# Antibody Fv variants against ribonuclease P protein component

The target is the ribonuclease P protein component from Clostridium perfringens.

Target sequence: MLLSLRKNNEFRTVYRRGKSYANDLLVLYVYPNRKNVTKDGERFNKVGVSVSKKVGKSVVRSRVKRLILENYRLNSSELKEGYDFVFIARVAINGKDFKQVGKAMNNLIKKAGLRDNEKIVHSND

Starting Fv, numbered sequentially along each chain: VH: QVQLQESGPGLVKPSQTLSLTCSFSGFSRRLSKIGVGWIRQPSGKGLEWLAYILRKSLKGYNPSLKSRLTISKDTSKNQVSLKITSVTAADTAVYFCARGLGYIFDYWGQGTLVTVSS VL: DIQMTQSTSSLSASVGDRVTITCRASQRIHNNLAWYQQKPGKAVKLLIYYASVLQSGVPSRFSGSGSGTDYTLTISSLQQEDFATYFCQQSKTKPLTFGQGTKLEIK

This is the structural model for those sequences.
Amino acid sequence: MLLSLRKNNEFRTVYRRGKSYANDLLVLYVYPNRKNVTKDGERFNKVGVSVSKKVGKSVVRSRVKRLILENYRLNSSELKEGYDFVFIARVAINGKDFKQVGKAMNNLIKKAGLRDNEKIVHSND
Amino acid sequence: QVQLQESGPGLVKPSQTLSLTCSFSGFSRRLSKIGVGWIRQPSGKGLEWLAYILRKSLKGYNPSLKSRLTISKDTSKNQVSLKITSVTAADTAVYFCARGLGYIFDYWGQGTLVTVSS
Amino acid sequence: DIQMTQSTSSLSASVGDRVTITCRASQRIHNNLAWYQQKPGKAVKLLIYYASVLQSGVPSRFSGSGSGTDYTLTISSLQQEDFATYFCQQSKTKPLTFGQGTKLEIK
Repeated sequence: MLLSLRKNNEFRTVYRRGKSYANDLLVLYVYPNRKNVTKDGERFNKVGVSVSKKVGKSVVRSRVKRLILENYRLNSSELKEGYDFVFIARVAINGKDFKQVGKAMNNLIKKAGLRDNEKIVHSND
Repeated sequence: QVQLQESGPGLVKPSQTLSLTCSFSGFSRRLSKIGVGWIRQPSGKGLEWLAYILRKSLKGYNPSLKSRLTISKDTSKNQVSLKITSVTAADTAVYFCARGLGYIFDYWGQGTLVTVSS
Repeated sequence: DIQMTQSTSSLSASVGDRVTITCRASQRIHNNLAWYQQKPGKAVKLLIYYASVLQSGVPSRFSGSGSGTDYTLTISSLQQEDFATYFCQQSKTKPLTFGQGTKLEIK
């Protein structure tokens, strides 16, 4: 199950305090959040997605949001913990498929240094 | 060589607790970052998802069996375990563990047969 | 719960045939669908995820399509090693559920 940012103030904090990374399809904000820890000391991430009306009509925006979230779910176990992430869809994402969005997301994850170095040798691919 | 291997008792009597272990080898990635699911298949039948675990705070169980299932991860032993309490003949199946990538299973063990019989 | 239905339990075909296996969800799953191959005594293999994305190392004769509730796996030219049982699985919501399987047999 994904943990999501829900409130406008959570998104605003990430935009204000986080670092941003961008490519043609996506912008990623990354905010280290000290509150992202369970009572047992396990750190966790939260994710938010923003798709503006400039990207397209409601059906298009819903599809884009699903593509982003499902690609994130595919990558989420490999990411460093303790962060709030926001992915912002750019207009060029309209019409892209699951694999194209996945490549764009992986590019930003790499730019942000969000994977552990110990996992570089190990890949299912 | 990346491998997942299920280990189980083979034969279990009704009303007992079935304990299964999934062992990981050949991974350079720590087990703490690897999601693991358990799936079973009764003879000649389909696949049934039982549980998954990524970490202590991120577990899921099939609601139809939830009261009988416990999944845990022991990173010091590179193992994930599943316990099923109060077993009956309906729990006879081949049990698989698999690496979860999101909610899909991209790497599976060969499975281990468990028979529940008096 | 989302029920996954593979209406054909067994399908006979010859090497070289084009084969289509279908899967229907009881509600919309928005392409959150995977296809698996199972052979006796072998580990289950992931073939396709997100309805149409081919897993690395899977031959290009395999393809997936569909949307909404109706999905298909296609093998464009059946090979000897493709005789197996094929399962679909929805990944949209828990519990994760599988189709009952379609066994592909030699004609």

All structures and binding outcomes here are computed predictions, not measurements.

## Design 1

The edits are heavy Arg29 to Gln and heavy Leu54 to Phe. In the starting design, Arg29 forms a salt bridge with target Glu78, and Leu54 rests against target Ser77.

The pair is predicted to impair binding greatly, so the start remains the working design. The Fv shifts, Gln29 only grazes Glu78, and Phe54 finds no lasting partner. Losing the salt bridge, along with hydrogen bonds to target Glu42 and Met1, may be costly when too little compensates.

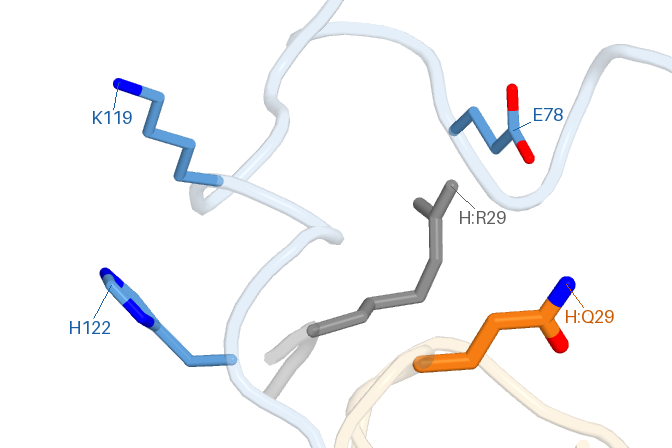
Heavy Arg29 to Gln, with the old side chain gray, the new one orange, and target Glu78, Lys119 and His122 blue. These views use one predicted model apiece and draw its polar contacts as dashes; only those that persist from model to model count as bonds in the text.

## Design 2

Heavy Arg29 to Gln and Leu54 to Phe return, joined by heavy Gly35 to Ile and Arg55 to Lys. Gly35 has no stable contact, while Arg55 lies against target Glu42 and Phe44.

This combination is predicted to improve binding and becomes the working design. In a shifted pose, Ile35 meets target Met1. Lys55 touches target Thr38 and Glu42, hydrogen-bonds to the Arg43 backbone and forms a salt bridge with Glu81. The added edits together reverse the result of design 1, perhaps through extra packing and a better-placed positive charge.

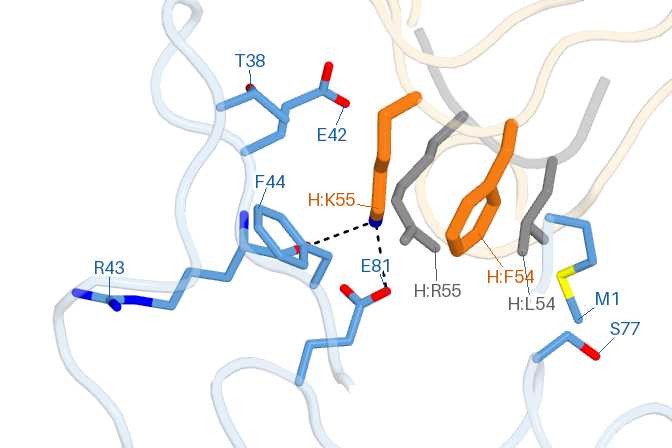
Heavy Arg55 to Lys and Leu54 to Phe, with target Met1, Glu42, Arg43, Ser77 and Glu81.

## Design 3

Heavy Tyr103 to Leu is paired with light His30 to Tyr. Tyr103 touches target Met1 and hydrogen-bonds to its backbone, and His30 sits against target Arg66.

Predicted binding is about the same, and neither edit is kept. Leu103 makes no lasting contact, while Tyr30 preserves the one with Arg66. The tyrosine's hold on Met1 therefore seems dispensable, unless the light edit offsets its loss.

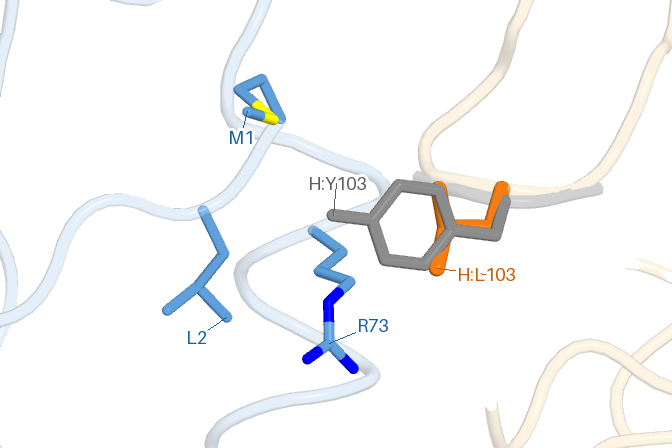
Heavy Tyr103 to Leu, with target Met1, Leu2 and Arg73.

## Design 4

Light His30 to Tyr now comes with light Lys94 to Leu. His30 contacts target Arg66, whereas Lys94, in CDR-L3, has no regular target partner.

The edits are predicted to leave binding essentially unchanged, so the working design stands. Tyr30 stays on Arg66, and Leu94 stays off the target. New contacts near the target's C-terminus may balance packing lost at its Met1, Thr38 and Phe98.

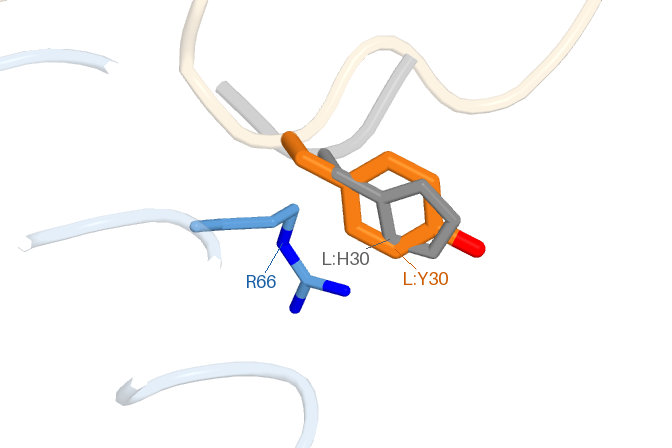
Light His30 to Tyr beside target Arg66.

## Design 5

This design makes heavy Arg30 to Asn and light His30 to Asp. The arginine brushes target Asp116, and the histidine leans on target Arg66.

The pair is predicted to impair binding slightly and is dropped. Heavy Asn30 hydrogen-bonds to target Glu118, but light Asp30 hardly reaches Arg66. Packing against that arginine may matter more than offering it an opposite charge.

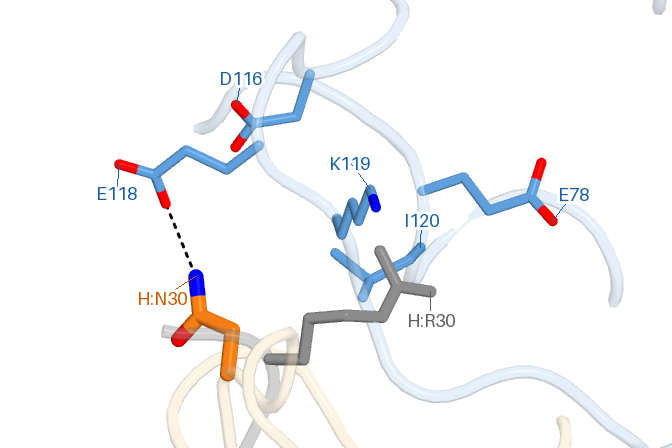
Heavy Arg30 to Asn, with target Asp116, Glu118 and Lys119.

## Design 6

Heavy Gly100 to Met, in CDR-H3, accompanies light Lys94 to Leu. Neither old residue holds a contact with the target.

Together they are predicted to improve binding, and both enter the working design. The new side chains also stay off the target, so direct contacts do not explain the gain. Elsewhere, heavy Lys33 regains a salt bridge with target Glu81, and heavy Ile35 and Phe54 settle against target Ser77, although heavy Lys55 loses its bond to target Arg43. An indirect effect on loop shape is plausible.

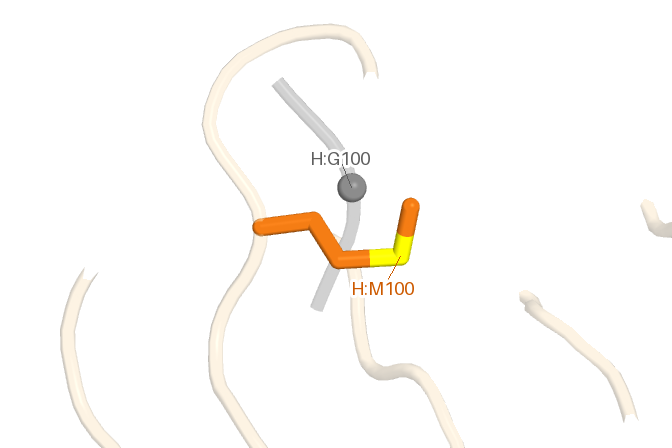
Heavy Gly100 to Met, with no target residue near enough to draw.

## Design 7

The edits are heavy Arg30 to Pro and heavy Leu101 to Ile. Arg30 now forms a salt bridge with target Glu118, and Leu101 skims target Leu74.

They are predicted to impair binding and are set aside. Ile101 packs more closely on Leu74, but Pro30 cannot pair with Glu118. The Fv moves, and heavy Lys33 loses its bonds to target Leu79 and Glu81. These polar losses probably outweigh the hydrophobic gain.

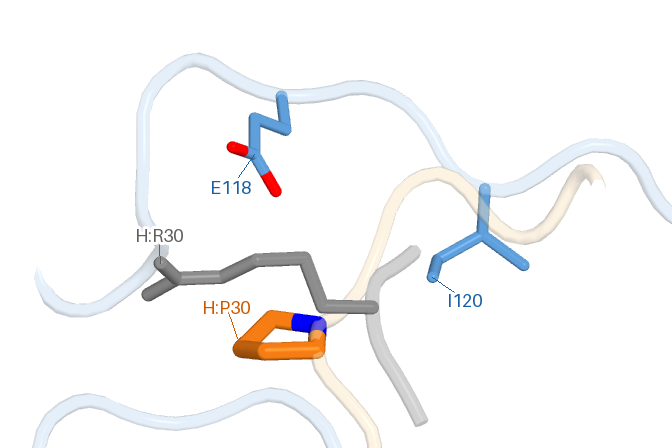
Heavy Arg30 to Pro near target Glu118 and Ile120.

## Design 8

Heavy Gly102 to Leu is combined with light Val53 to Gln. Gly102 lies just within reach of target Met1, Arg73 and Leu74, while Val53 covers target Phe98 and Lys99.

This design is predicted to impair binding severely and is not kept. Leu102 presses on target Glu70, Arg73 and Leu74, and Gln53 retains only Phe98. The pose changes, breaking salt bridges to target Glu81 and Glu118. Added bulk against the helix may displace the Fv, though the polar light edit could also contribute.

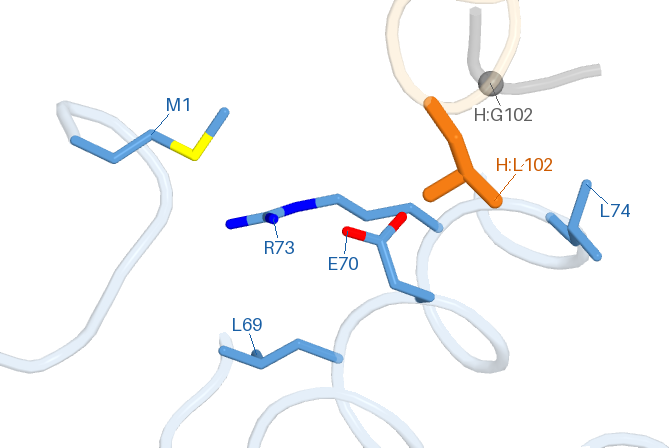
Heavy Gly102 to Leu, with target Glu70, Arg73 and Leu74.

## Design 9

Heavy Leu101 to Ile is tried with heavy Arg30 to Lys. Leu101 has marginal contact with target Leu74, and Arg30 pairs with target Glu118.

The edits are predicted to impair binding, leaving the working design in place. Lys30 keeps the charge but loses Glu118. As in design 7, Ile101 meets Leu74, the Fv shifts, and heavy Lys33 lets go of target Leu79 and Glu81. The shared, beta-branched isoleucine is a possible cause, but both designs also remove Arg30.

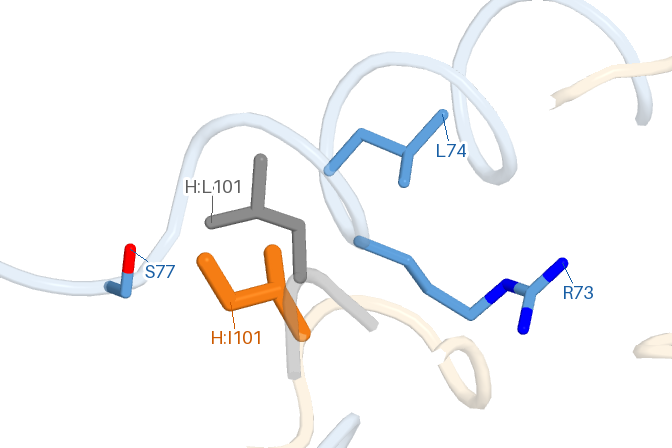
Heavy Leu101 to Ile, with target Arg73, Leu74 and Ser77.

## Design 10

Both edits fall in CDR-H2: heavy Phe54 to Leu and Lys56 to Ser. Phe54 rests on target Ser77. Lys56 lies along target Glu42 and hydrogen-bonds to it through its own backbone.

The pair is predicted to impair binding greatly and is discarded. No reliable pose emerges, so the new contacts are unknown. Shrinking both side chains may deprive the loop of support.

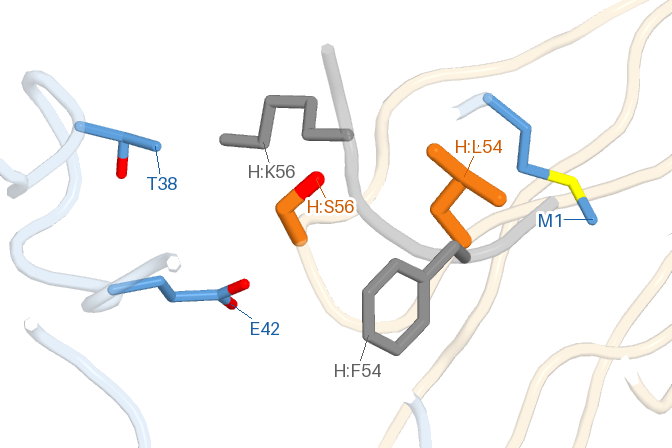
Heavy Lys56 to Ser and Phe54 to Leu near target Met1, Thr38 and Glu42, with the old binder overlaid on the new pose.

## Design 11

Heavy Leu58 to Asp joins light His30 to Tyr. Leu58 has no persistent contact in the working design, and His30 touches target Arg66.

These edits are predicted to improve binding, and both are carried forward. Asp58 grazes target Met1, and Tyr30 holds Arg66. Heavy Lys55 recovers its bond to the target Arg43 backbone, while heavy Lys33 and Tyr103 add packing on target Asp116 and Arg73, respectively. The gain may reflect better overall seating. Tyr30 brings no net benefit in designs 3 and 4, which hints at Asp58 or the combination.

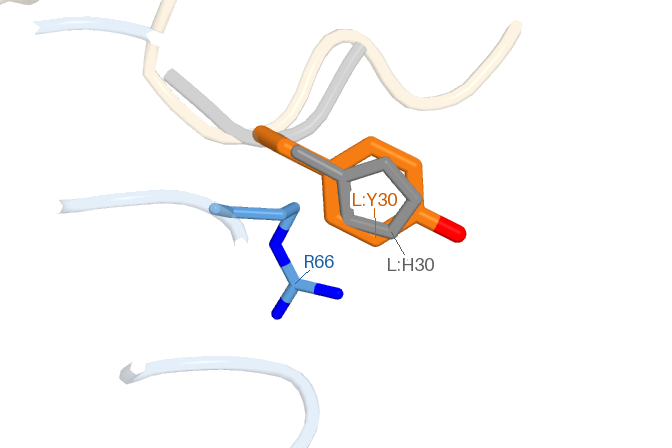
Light His30 to Tyr, with target Arg66.

## Design 12

The edits are heavy Ser28 to Lys and heavy Lys55 to Arg. Ser28 brushes target Glu118, Lys119 and Ile120, and Lys55 engages target Glu42, Arg43 and Glu81.

Little change in binding is predicted, and the working design stays. Lys28 rests on Ile120. Arg55 keeps the Glu81 salt bridge and trades the Arg43 bond for contact with target Phe44, suggesting that either positive residue can serve here.

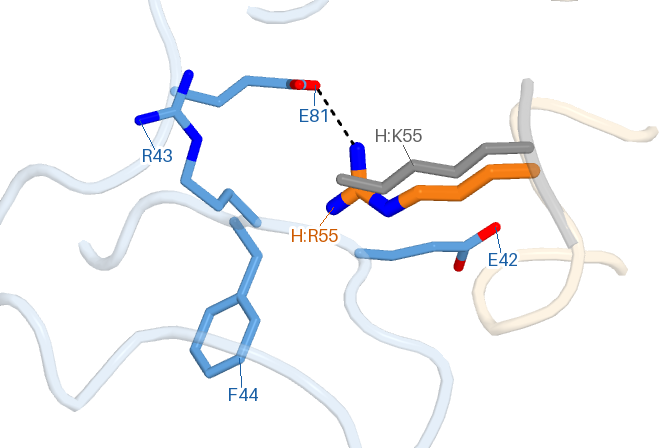
Heavy Lys55 to Arg among target Glu42, Arg43, Phe44 and Glu81.

## Design 13

CDR-H1 receives heavy Phe27 to Met and Arg30 to Tyr. Phe27 just reaches target Ile120, and Arg30 lies against target Glu118.

Binding is predicted to hold about level, and neither edit is adopted. Met27 has no stable partner, but Tyr30 touches and hydrogen-bonds to target Lys119. Heavy Gln29 also engages that loop, perhaps offsetting the salt bridges lost by heavy Lys33.

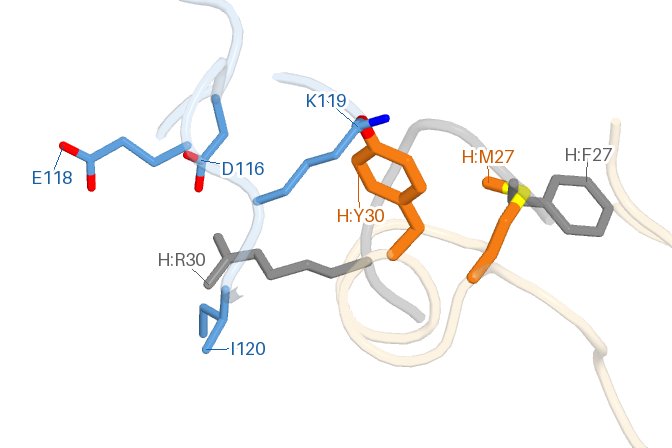
Heavy Arg30 to Tyr and Phe27 to Met, with target Glu118, Lys119 and Ile120.

## Design 14

Light Tyr30 to Asn and light Asn31 to Gly alter neighbors in CDR-L1. Tyr30 contacts target Arg66, while Asn31 has no steady partner.

The predicted effect is neutral, so the working design is unchanged. Asn30 still lies against Arg66, which suggests that this contact needs no aromatic ring. Light Asn32 loses target Glu70, while the heavy CDR-H1 backbone gains hydrogen bonds to target Glu118.

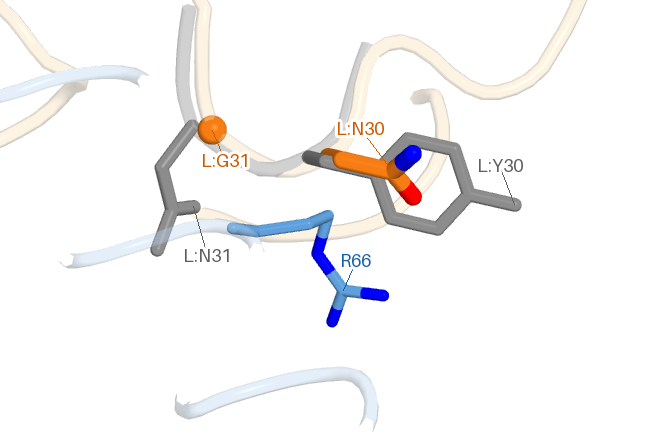
Light Tyr30 to Asn and Asn31 to Gly beside target Arg66.

## Design 15

This design combines heavy Lys33 to Tyr and Asp58 to Asn with light Tyr49 to Thr and Tyr50 to Trp. Lys33 bonds to target Glu81, Asp116 and the Leu79 backbone, and Asp58 skims target Met1. Tyr49 covers target Leu74 and Phe98, and Tyr50 covers target Leu67, Glu70 and Phe98.

The set is predicted to impair binding sharply and is rejected. Tyr33 makes broad new contacts, Asn58 bonds to the Met1 backbone, and Trp50 keeps the old partners. However, the Lys33 salt bridges are gone and Thr49 no longer reaches the target. Extra contacts apparently cannot replace the lost charge pairing and aromatic packing.

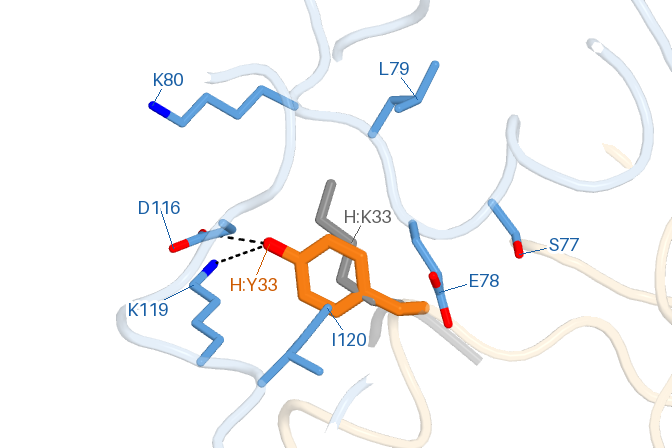
Heavy Lys33 to Tyr, with target Ser77, Glu78, Leu79, Asp116 and Lys119.

## Design 16

Heavy Ser28 to Met, Leu31 to Met and Asp58 to Met accompany light Tyr50 to Val. The old heavy residues touch the target faintly at most, whereas Tyr50 spans target Leu67, Glu70 and Phe98.

Predicted to impair binding greatly, these edits are not retained. The pose shifts, and of the methionines only Met58 finds a partner, target Phe44. Val50 reaches Phe98 alone. Reduced coverage of the helical surface is a likely contributor, though it is not isolated.

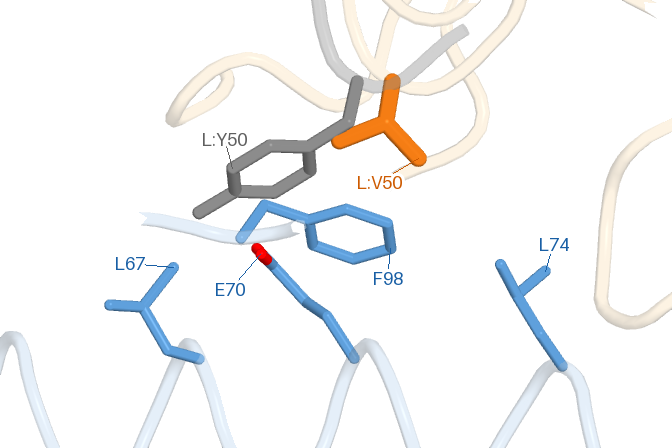
Light Tyr50 to Val, with target Leu67, Glu70, Leu74 and Phe98.

## Design 17

The edits are heavy Phe54 to Asp and light Tyr50 to Trp. Phe54 sits on target Ser77, and Tyr50 on target Leu67, Glu70 and Phe98.

The pair is predicted to impair binding severely, and the working design stands. The modelled pose is too uncertain to assign contacts. Aspartate may be unwelcome near this acidic surface, and tryptophan may be too bulky, but their effects cannot be separated.

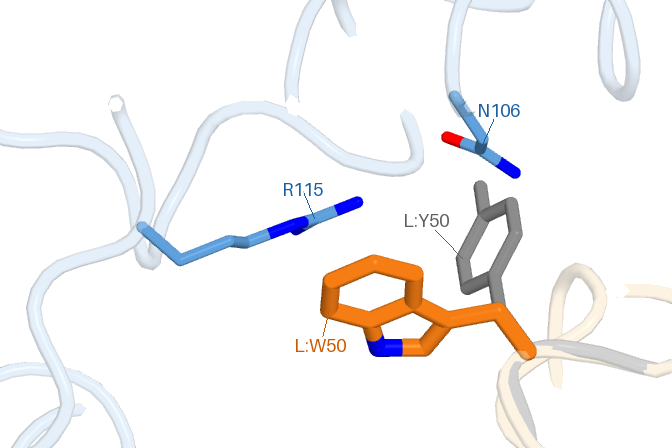
Light Tyr50 to Trp near target Asn106 and Arg115, with the old binder overlaid on the new pose.

## Design 18

Heavy Lys55 to Tyr, Asp58 to Phe and Tyr103 to Gly come with light Thr93 to Asn. Lys55 engages target Glu42, Arg43 and Glu81, Asp58 grazes target Met1, and Tyr103 leans on target Arg73. Thr93 has no lasting contact.

Together they are predicted to impair binding greatly, and none is kept. Tyr55 retains the Arg43 bond but not the salt bridge, Phe58 meets target Met1 and Leu3, and Gly103 scarcely reaches Arg73. In the shifted pose, heavy Arg30 replaces heavy Lys33 at Glu81. Disrupted charge pairing and lost CDR-H3 bulk may both contribute.

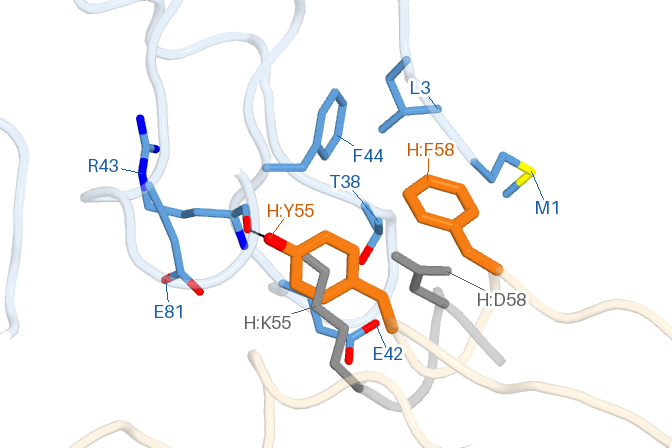
Heavy Lys55 to Tyr and Asp58 to Phe, with target Met1, Leu3, Glu42, Arg43 and Glu81.

## What the predictions favor

Design 11 ranks best overall and is predicted to bind far better than the start. It carries heavy Gln29, Ile35, Phe54, Lys55, Asp58 and Met100, plus light Tyr30 and Leu94, and its interface is modelled with confidence.

Final sequence: VH: QVQLQESGPGLVKPSQTLSLTCSFSGFSQRLSKIIVGWIRQPSGKGLEWLAYIFKKSDKGYNPSLKSRLTISKDTSKNQVSLKITSVTAADTAVYFCARMLGYIFDYWGQGTLVTVSS VL: DIQMTQSTSSLSASVGDRVTITCRASQRIYNNLAWYQQKPGKAVKLLIYYASVLQSGVPSRFSGSGSGTDYTLTISSLQQEDFATYFCQQSKTLPLTFGQGTKLEIK

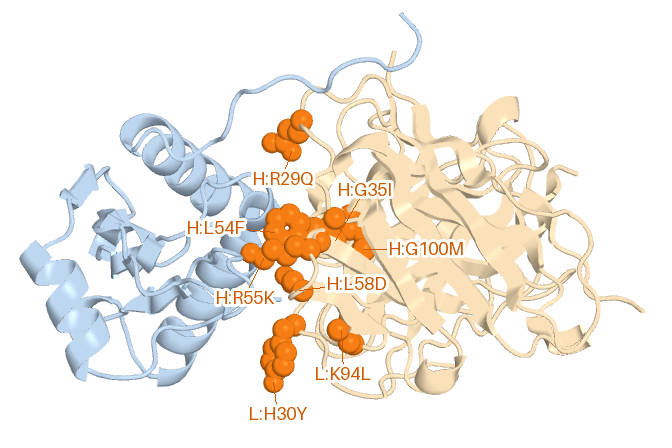
The final complex, with the target pale blue, the binder pale orange and side chains that differ from the start as orange spheres.

Against the target's acidic loops, the predictions favor well-placed positive charge. Heavy Lys33 pairs with target Glu81 and Asp116, and lysine or arginine at heavy 55 also reaches Glu81. Heavy Lys56 and Ser57 hydrogen-bond to target Glu42.

Against the helices, they favor aromatic and hydrophobic side chains. Light Tyr49 and Tyr50, with heavy Ile104, cover the patch formed by target Leu67, Leu74 and Phe98, while heavy Ile35 and Phe54 meet target Ser77. Light 30 is more permissive, since histidine, tyrosine and asparagine all reach target Arg66.

The changes to avoid are inferred from grouped edits: shrinking the light tyrosines, replacing heavy Phe54, removing the charge at heavy 33 or 55, placing isoleucine at heavy 101, or adding bulk at heavy Gly102. In these predictions, a new local contact seldom helps when it disturbs the established charge pairs and helix packing.